This site poses a mixed chemical problem. Most of the surface is helix, lined with nonpolar side chains (Ala, Val, Ile, Leu, Met) and a Gly, which calls for snug, greasy contacts. Scattered among them are a Tyr, Ser residues, an acidic Glu and a chain end finishing in His, all with polar groups that a purely greasy binder would leave unanswered. A binder has to cover the first kind of surface without neglecting the second.

The target is a Rap1a immunity protein domain-containing protein from Mesorhizobium, and the binder is a nanobody that reaches it through its three variable loops, CDR1, CDR2 and CDR3. Every structure and every verdict on binding below is computed from modelled complexes; nothing has been measured. Numbering simply runs along each chain as shown, not by an antibody scheme.

Target: MKSFLISLLISTSFATGVHADTDMGRIKFTVAMLADVPILGDTCSVPAEKKAAASAMLYGIIEVHPDFAYIIDEVQAERLARPLTQKQETTYCPVLIRFLDSVLH
Starting nanobody: QVQLVESGGGLVQPGGSLRLSCAASGFNFRYNIMGWYRQAPGKQRELVARFLPRAFTDYADSVKGRFTISGDNAKNTVYLQMNSLKPEDTAVYYCNAKVYNPGSPRTFDDYWGQGTQVTVSS

Modelled complex:
């Protein structure tokens, strides 16, 4: 459960090629977290307005950084291949909600 | 309908400071790409600064360390703080919004203000 969340974050970081530029790493991490919203937004009870705002932010980043679009595919493929259990959702949903509150405020 | 209204331009001596404002209406700026562009006489319009609040910020190399883009959510207003101004910064400054339209395909609509003159002269 916690290992999966850490593994996803590590996987996203490695898959995105995060290196010496911490600003780019933060942007790639933001893409990875926002890419979860279409898969887990309803499961985590994310309000419709925040789902819409998350979509706007995600595709605004891709408009400027189209080379990050592969992160969306990787995150969503991982979720489809290994869906969260209900126990894992209980741990992860507060993390996603806190992240969304931070970046959409 | 989307509107962008710039203000805060003027005449300033080299080394001086100005703060430009861009009052946005008809959309929420904080979820969209906002930017400042400038155009000097006889030159092409160029990017000065852009950001998607809390996601990323980009500056032209010529203004890094001197200019800061920021926003005030309550006023739905974007700012450009310009410090250490140089004669080369003389231009009309334009606010830009790239507003996201969800759908298939996903699109972005560009909106521009009418511009505000900044003149840096000794």

In the starting model, CDR1 and CDR2 cover most of the nonpolar helix surface and the chain end, while CDR3 sits around the target's Ser55, Tyr59 and Glu63. Each trial below changes the best design so far, which at first is this starting nanobody.

Trial 1 is I33V, in CDR1, and it is predicted to weaken binding. The binder's Ile33 rests against the target's Gly60 and Glu63. Val33 keeps Gly60, swaps Glu63 for Val64, and the binder's Ala55 loses its contact with Met57. Val is one carbon smaller, so it probably fills the space less well here. The starting nanobody stays the best design so far.

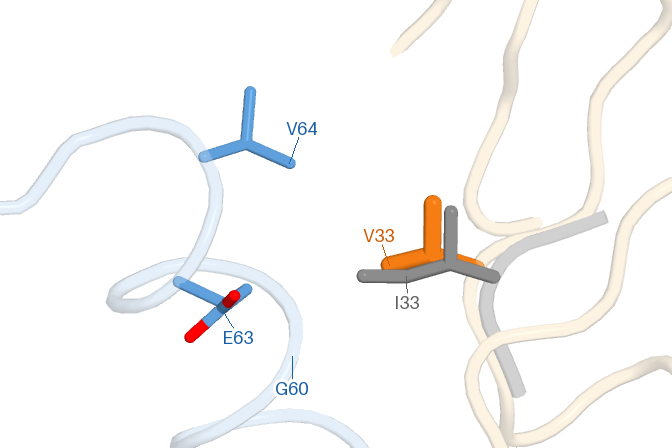
Close-up of I33V, with the old side chain gray, the new one orange, and the target's Gly60, Glu63 and Val64 blue. Only one of the repeated predictions is pictured each time, with dashes for its possible hydrogen bonds; some don't hold up in repeat predictions, and the text doesn't count them.

Trial 2 is R106S + F108N, both in CDR3, and it is predicted to weaken binding strongly. Before the change, Arg106 lies against the target's Tyr59, and Phe108 covers Tyr59, Gly60 and Glu63. Neither replacement gets a reliable position in the model. The pair trades two large side chains for small polar ones, and lost coverage is a likely reason, though the two mutations can't be separated. The pair is dropped.

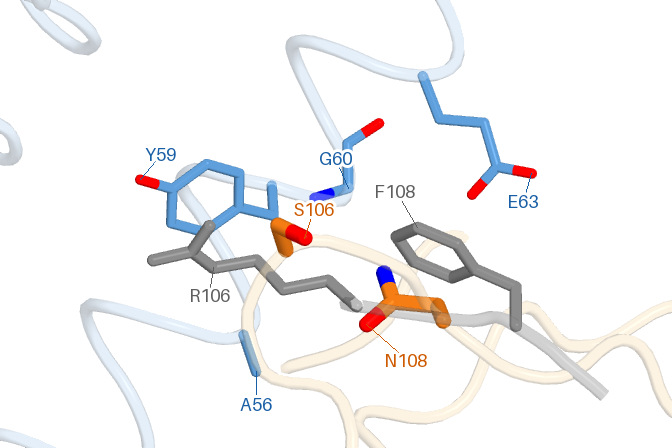
Close-up of F108N and R106S, with the target's Ala56, Tyr59, Gly60 and Glu63.

Trial 3 is Y100I + F108Y, again in CDR3, and it is also predicted to impair binding strongly. Tyr100 hydrogen-bonds to the target's Ser55 and rests on Ser55, Ala56 and Tyr59. Ile is nonpolar and can't replace that hydrogen bond, which may be part of the loss. F108Y adds only a hydroxyl, but its share is unknown, and the model places neither new side chain with confidence. The starting design is kept.

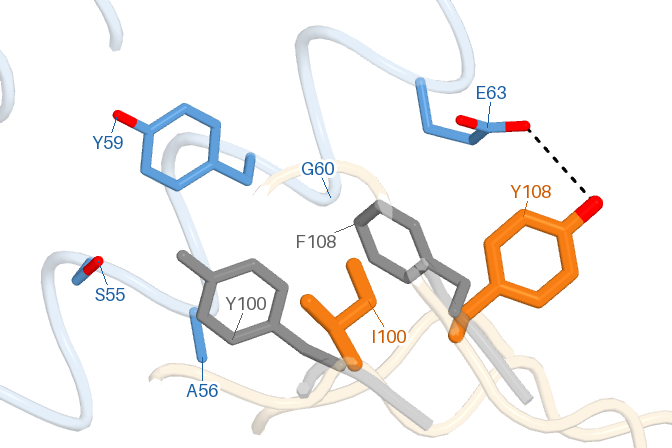
Close-up of F108Y and Y100I, with the target's Ser55, Ala56, Tyr59, Gly60 and Glu63.

Trial 4 is R106N + F108R, and binding is predicted to weaken strongly once more. On paper, Arg108 has some appeal, since its positive charge would sit near the target's Glu63. No dependable placement emerges for it or for Asn106, however, so there is no sign that the charge pairing forms. What is given up is Phe108's broad contact and Arg106's contact with Tyr59. The contacts can't say which matters more, and neither mutation is carried forward.

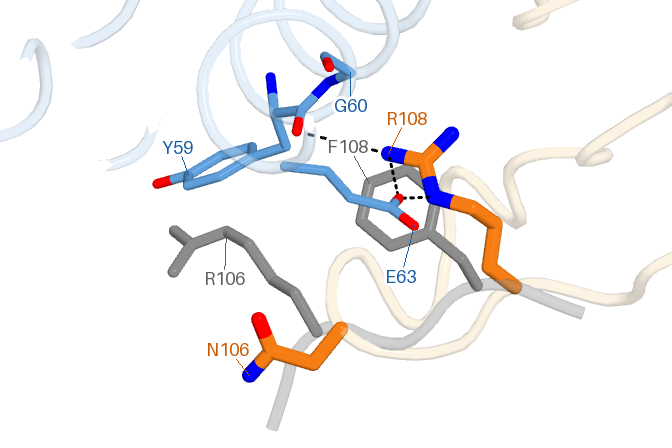
Close-up of F108R and R106N, with the target's Tyr59, Gly60 and Glu63.

Trial 5 is I33L in CDR1 + K98R in CDR3, and it is predicted to weaken binding. Arg98 forms a salt bridge with the target's Glu63, where Lys98 only rests against it, and the binder's Leu52 picks up Ile61. But Leu33 now touches Val64 instead of Gly60 and Glu63, Ala55 loses Met57, Tyr100 loses its hydrogen bond to Ser55, and Arg106 leaves Tyr59. One better charge contact apparently doesn't pay for those losses. The best design so far is unchanged.

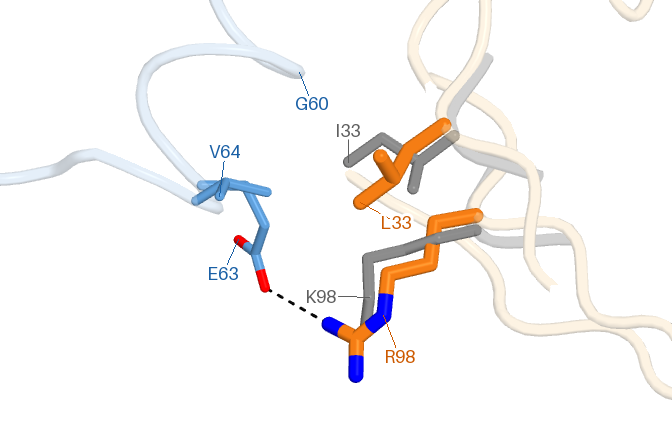
Close-up of I33L and K98R, with the target's Gly60, Glu63 and Val64.

Trial 6 is R106L, a single mutation in CDR3, and it is predicted to impair binding strongly. Arg106 touches only Tyr59 on the target, so the size of the drop is surprising. Leu swaps a long charged side chain for a shorter nonpolar one, and the model can't position it reliably. The one lost contact doesn't account for such a large effect. Arg106 stays.

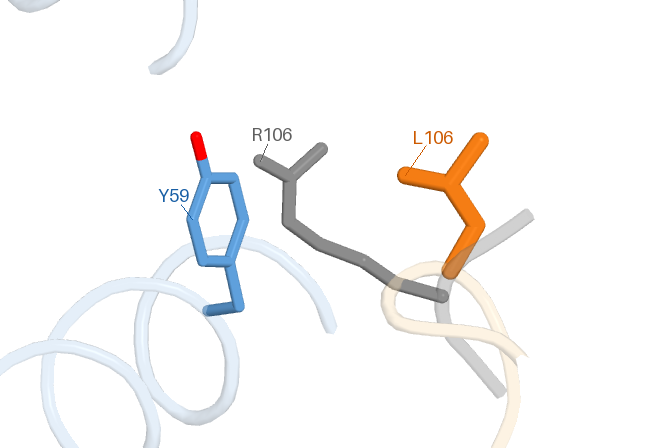
Close-up of R106L, laid onto the earlier design's pose, with the target's Tyr59.

Trial 7 is R106S, at the same position, and it is predicted to leave binding about unchanged. Ser106 makes no lasting contact with the target, so the touch on Tyr59 is gone. Elsewhere, the binder's Arg30 in CDR1 gains a contact with His105 and a hydrogen bond to that residue's backbone, which may make up for it. Losing the Arg106 charge is therefore not damaging in itself. With no gain to show, the mutation isn't adopted.

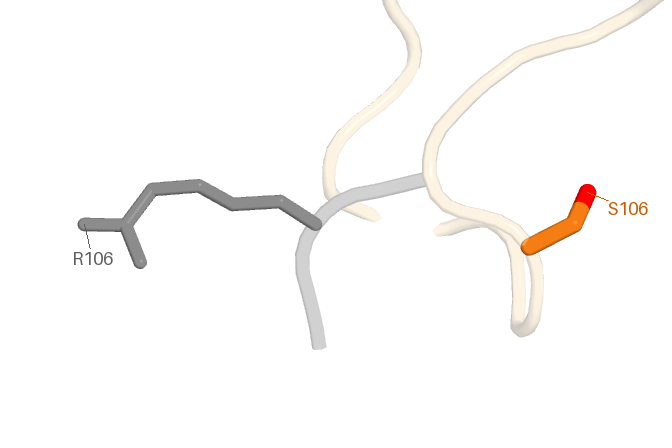
Close-up of R106S, with the old binder laid onto the new pose and no target residue close enough to be drawn.

Trial 8 is L52I, in CDR2, and it is predicted to strengthen binding. Leu52 rests on the target's Met57 and Gly60; Ile52 keeps both and adds Ile61. Around it, Arg30 touches His105, Ile33 reaches Val64 and Phe56 reaches His65. Leu and Ile are equally greasy and have the same number of atoms, so the benefit probably comes from shape, with the branch nearer the backbone suiting this surface better. L52I is carried forward in the new best design so far.

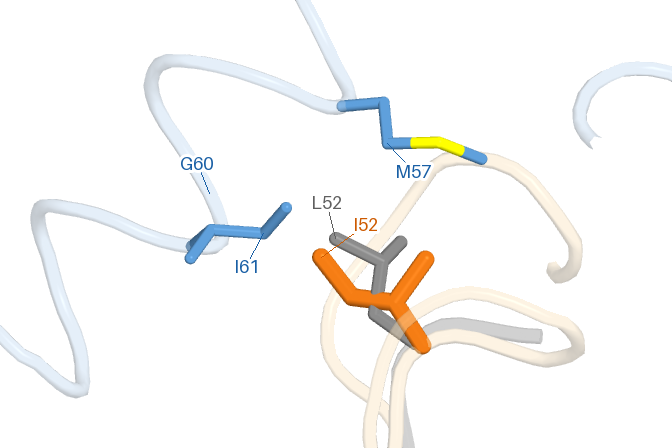
Close-up of L52I, with the target's Met57, Gly60 and Ile61.

Trial 9 is F56K in CDR2 + Y100E in CDR3, and it is predicted to weaken binding strongly. Phe56 sits among the target's Ile27, Ile61, Val64 and His65, while Tyr100 has its hydrogen bond to Ser55 and its contacts with Ala56 and Tyr59. Both replacements bring a charge to largely nonpolar surroundings, a plausible reason for the loss. The model settles on no clear position for either, and the pair leaves their shares open. Both aromatics remain.

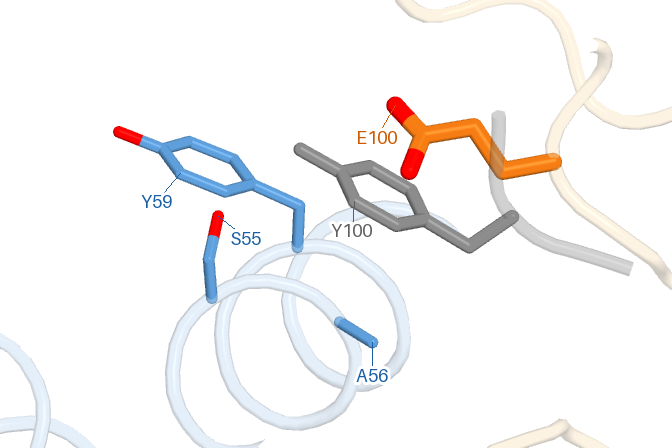
Close-up of Y100E, laid onto the earlier design's pose, with the target's Ser55, Ala56 and Tyr59.

Trial 10 is Y100H + R106N, in CDR3, and binding is again predicted to weaken strongly. His100 touches only Ala56, losing Tyr100's hydrogen bond to Ser55 and its contact with Tyr59. Arg106, which in this background also hydrogen-bonds to Tyr59, becomes an Asn that just grazes it. Both new side chains are smaller, and the thinner coverage of Tyr59 likely hurts. The L52I design remains the best so far.

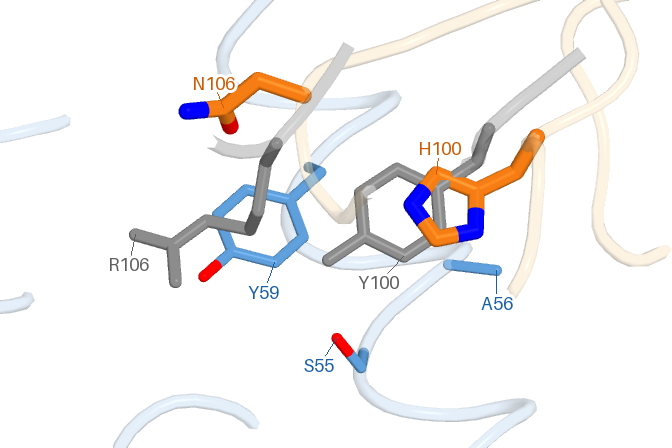
Close-up of Y100H and R106N, with the target's Ser55, Ala56 and Tyr59.

Trial 11 is I33V in CDR1 + F108N in CDR3, and it is predicted to improve binding. Val33 keeps Gly60 and Val64 but gives up Glu63. Asn108 gives up Phe108's broad contact for two hydrogen bonds, one to Glu63 and one to the backbone of Tyr59. Tyr31 also gains a backbone-to-backbone hydrogen bond with Met57, and Lys98 touches Glu63. Against that, Ala55 loses Met57, Phe56 loses His65 and Tyr100 loses its bond to Ser55. The new polar contacts are the likeliest source of the gain, but the pair doesn't isolate them. I33V alone did worse in the starting design, so partner and background seem to matter. Both mutations are carried forward.

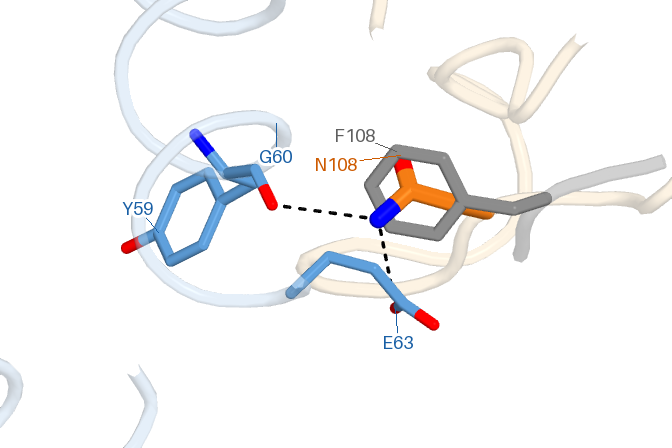
Close-up of F108N, with the target's Tyr59, Gly60 and Glu63.

Trial 12 is Y31G in CDR1 + D58S in CDR2, and it is predicted to impair binding strongly. Tyr31 touches the target's Ala53 and Leu104, hydrogen-bonds through its side chain to the backbone of Leu104, and pairs backbone to backbone with Met57. Asp58 only grazes Val64. Gly has no side chain to offer, so the loss of Tyr31 is the more likely cause, though this pair can't prove it. Neither new residue is confidently placed, and both mutations are left out.

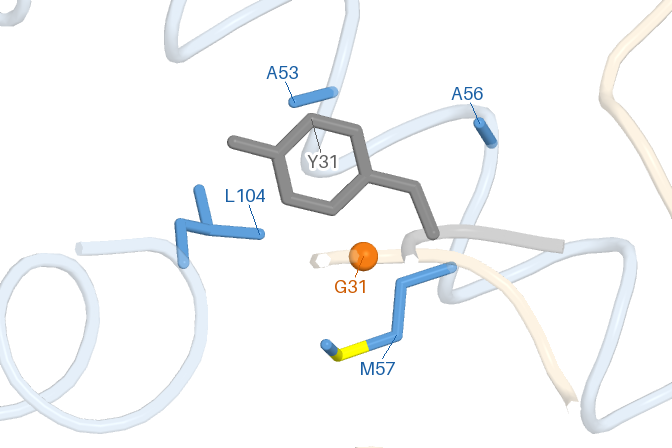
Close-up of Y31G, with the target's Ala53, Ala56, Met57 and Leu104.

Trial 13 is R50V + R54H, both in CDR2, and it is predicted to weaken binding strongly. Arg50 lies along the target's Val64. Arg54 hydrogen-bonds to the backbone of Ser102 and touches Val103 and His105, near the chain end. Both replacements are shorter than Arg, so reach may be what is missing, but the model is unsure where either one goes. The blame can't be divided between them, and both Arg residues stay.

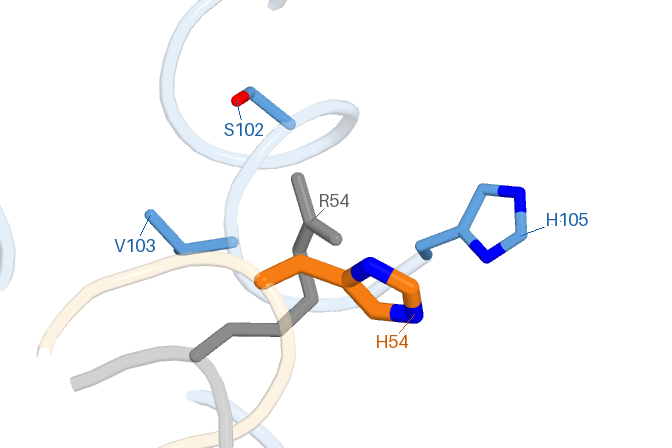
Close-up of R54H, with the target's Ser102, Val103 and His105.

Trial 14 is R54M alone, and it is predicted to weaken binding strongly. Met54 touches the target's Thr30, Met57 and Val103, but the hydrogen bond to Ser102 and the contact with His105 disappear. The whole pose shifts too: Ile52 trades Met57 and Gly60 for Val64, Pro53 moves onto Met57, and Ala55 leaves Ile61. Met is long but uncharged and nonpolar, so it probably can't stand in for Arg's polar role. The best design so far keeps Arg54.

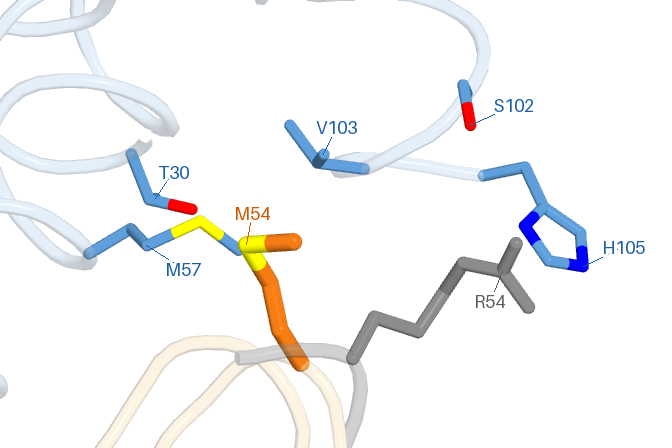
Close-up of R54M, with the target's Thr30, Met57, Ser102, Val103 and His105.

Trial 15 is A55Y + D58F, in CDR2, and it is predicted to impair binding strongly. Ala55 is a small residue resting on the target's Ile61, and Asp58 sits at the edge, near Val64. Both become large aromatics, and the model finds no convincing place for either. Crowding is a reasonable guess, but which mutation does the harm is unknown. Ala55 and Asp58 are retained.

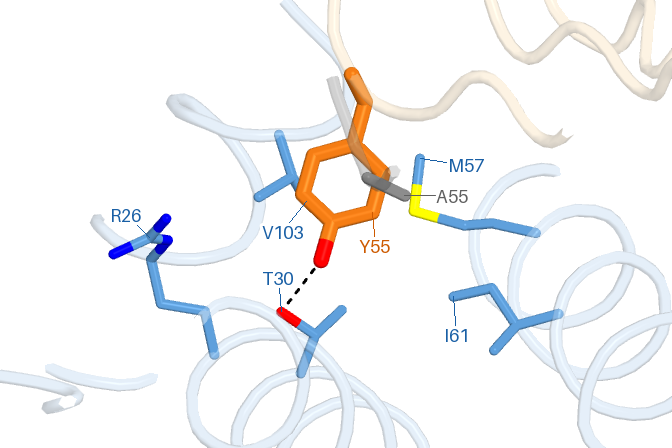
Close-up of A55Y, with the target's Arg26, Thr30, Met57, Ile61 and Val103.

Trial 16 is Y31M, in CDR1, and it is predicted to weaken binding strongly. This time position 31 changes alone, so the loss belongs to it. Met is greasy enough for Ala53 and Leu104, but it has no hydroxyl to replace Tyr31's side-chain hydrogen bond to the Leu104 backbone, which may explain the drop. Its modelled position is too uncertain to say more. Tyr31 stays.

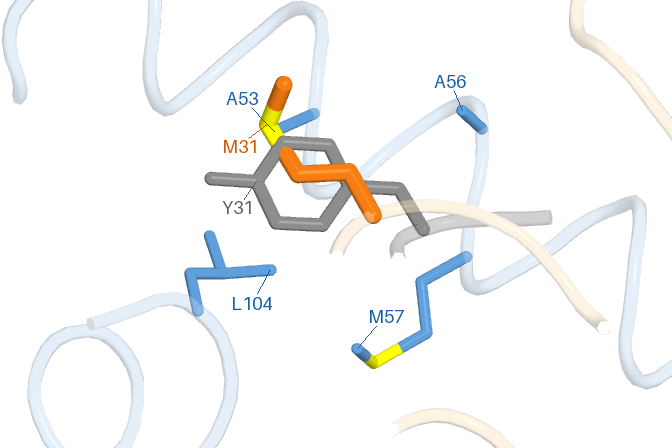
Close-up of Y31M, with the target's Ala53, Ala56, Met57 and Leu104.

Trial 17 is I52F + F56Y, in CDR2, and it is predicted to impair binding strongly. Ile52 contacts the target's Met57, Gly60 and Ile61, while Phe56 contacts Ile27, Ile61 and Val64. Phe52 is bulkier, and Tyr56 brings a hydroxyl to a nonpolar pocket; either could be the problem. Neither is modelled with confidence, so the cause stays open, and both mutations are dropped.

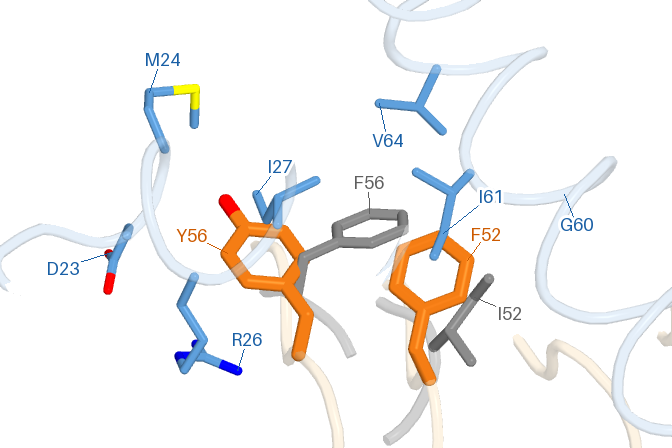
Close-up of F56Y and I52F, with the target's Asp23, Met24, Arg26, Ile27, Gly60, Ile61 and Val64.

Trial 18 is R54A in CDR2 + N108Y in CDR3, and it is predicted to weaken binding strongly. Ala54 keeps only Val103, losing the Ser102 hydrogen bond and His105. Tyr108 still hydrogen-bonds to Glu63 but no longer to the backbone of Tyr59. Tyr31 loses its backbone pairing with Met57, and Ile52 slides from Met57 and Gly60 to Val64. Ala is too short and nonpolar to do Arg54's work, which probably contributes, though N108Y may add to the harm. The best design so far holds.

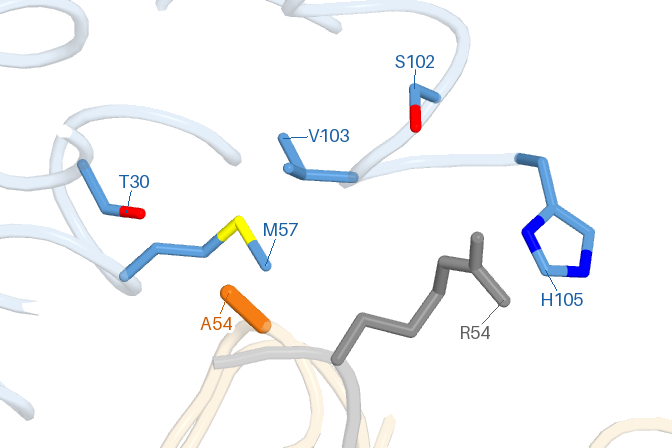
Close-up of R54A, with the target's Thr30, Met57, Ser102, Val103 and His105.

Trial 19 is Y31Q, in CDR1, and it is predicted to impair binding strongly. Gln is polar and can hydrogen-bond, but it lacks Tyr's aromatic ring for Ala53 and Leu104. Met31 was greasy without the hydroxyl, and Gln31 is polar without the ring; neither is predicted to be enough. The model again gives no firm position for the new side chain. Tyr31 is kept.

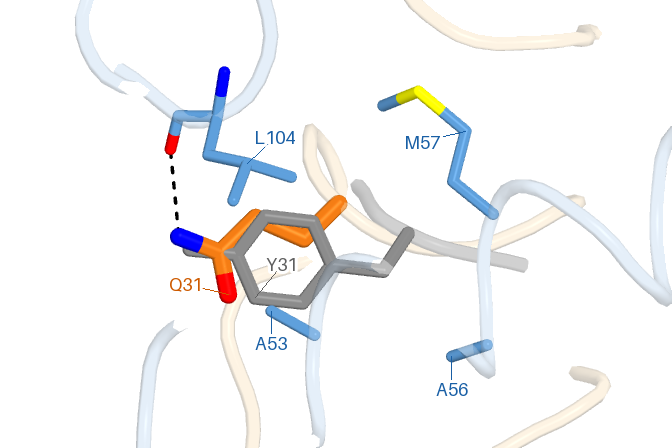
Close-up of Y31Q, with the target's Ala53, Ala56, Met57 and Leu104.

The overall best is therefore the design from trial 11, which carries I33V, L52I and F108N. It is predicted to bind far more strongly than the starting nanobody, although its modelled interface earns only moderate confidence.

Final nanobody: QVQLVESGGGLVQPGGSLRLSCAASGFNFRYNVMGWYRQAPGKQRELVARFIPRAFTDYADSVKGRFTISGDNAKNTVYLQMNSLKPEDTAVYYCNAKVYNPGSPRTNDDYWGQGTQVTVSS

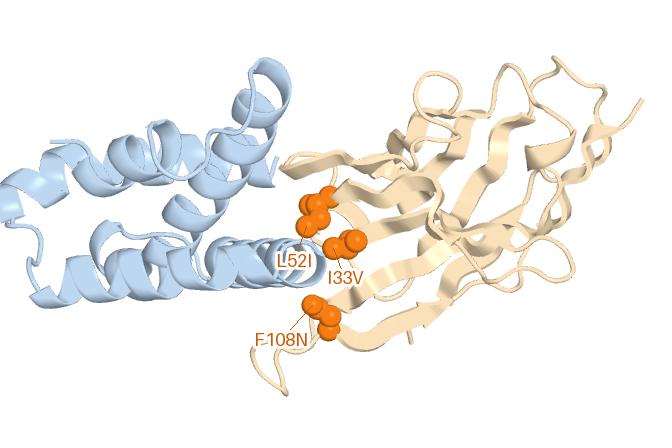
The whole final complex, with the target pale blue, the binder pale orange, and the side chains that differ from the start shown as orange spheres.

So what does this target want from a binder? The predictions favor Tyr at position 31 most clearly: Met and Gln each fail alone, and Gly fails alongside D58S, so a side chain that is both aromatic and able to hydrogen-bond looks important next to Leu104. Position 54 favors Arg, which reaches the backbone of Ser102 near the chain end; Met fails alone, and His and Ala fail in pairs.

On the greasy helix surface, position 52 favors Ile over Leu, while Phe there fails only in a pair. Aromatic Phe56 and small Ala55 look worth keeping, as does Arg50, but their replacements were only tried in pairs. Val33 works in the final design, yet not alone in the starting one, so its value seems to depend on context.

In CDR3, Tyr100 looks best left as it is, though every change there came with another mutation. Asn108 suits the polar spot by Glu63 and the Tyr59 backbone, but it appears in both a losing pair and a winning one. Lys98 is adequate beside Glu63, and the case for Arg there is unsettled. Position 106 tolerates Ser but not Leu. Overall, the predictions advise against putting charge on the nonpolar patch, bulk where the fit is close, or purely greasy side chains where the target's backbone offers a hydrogen bond.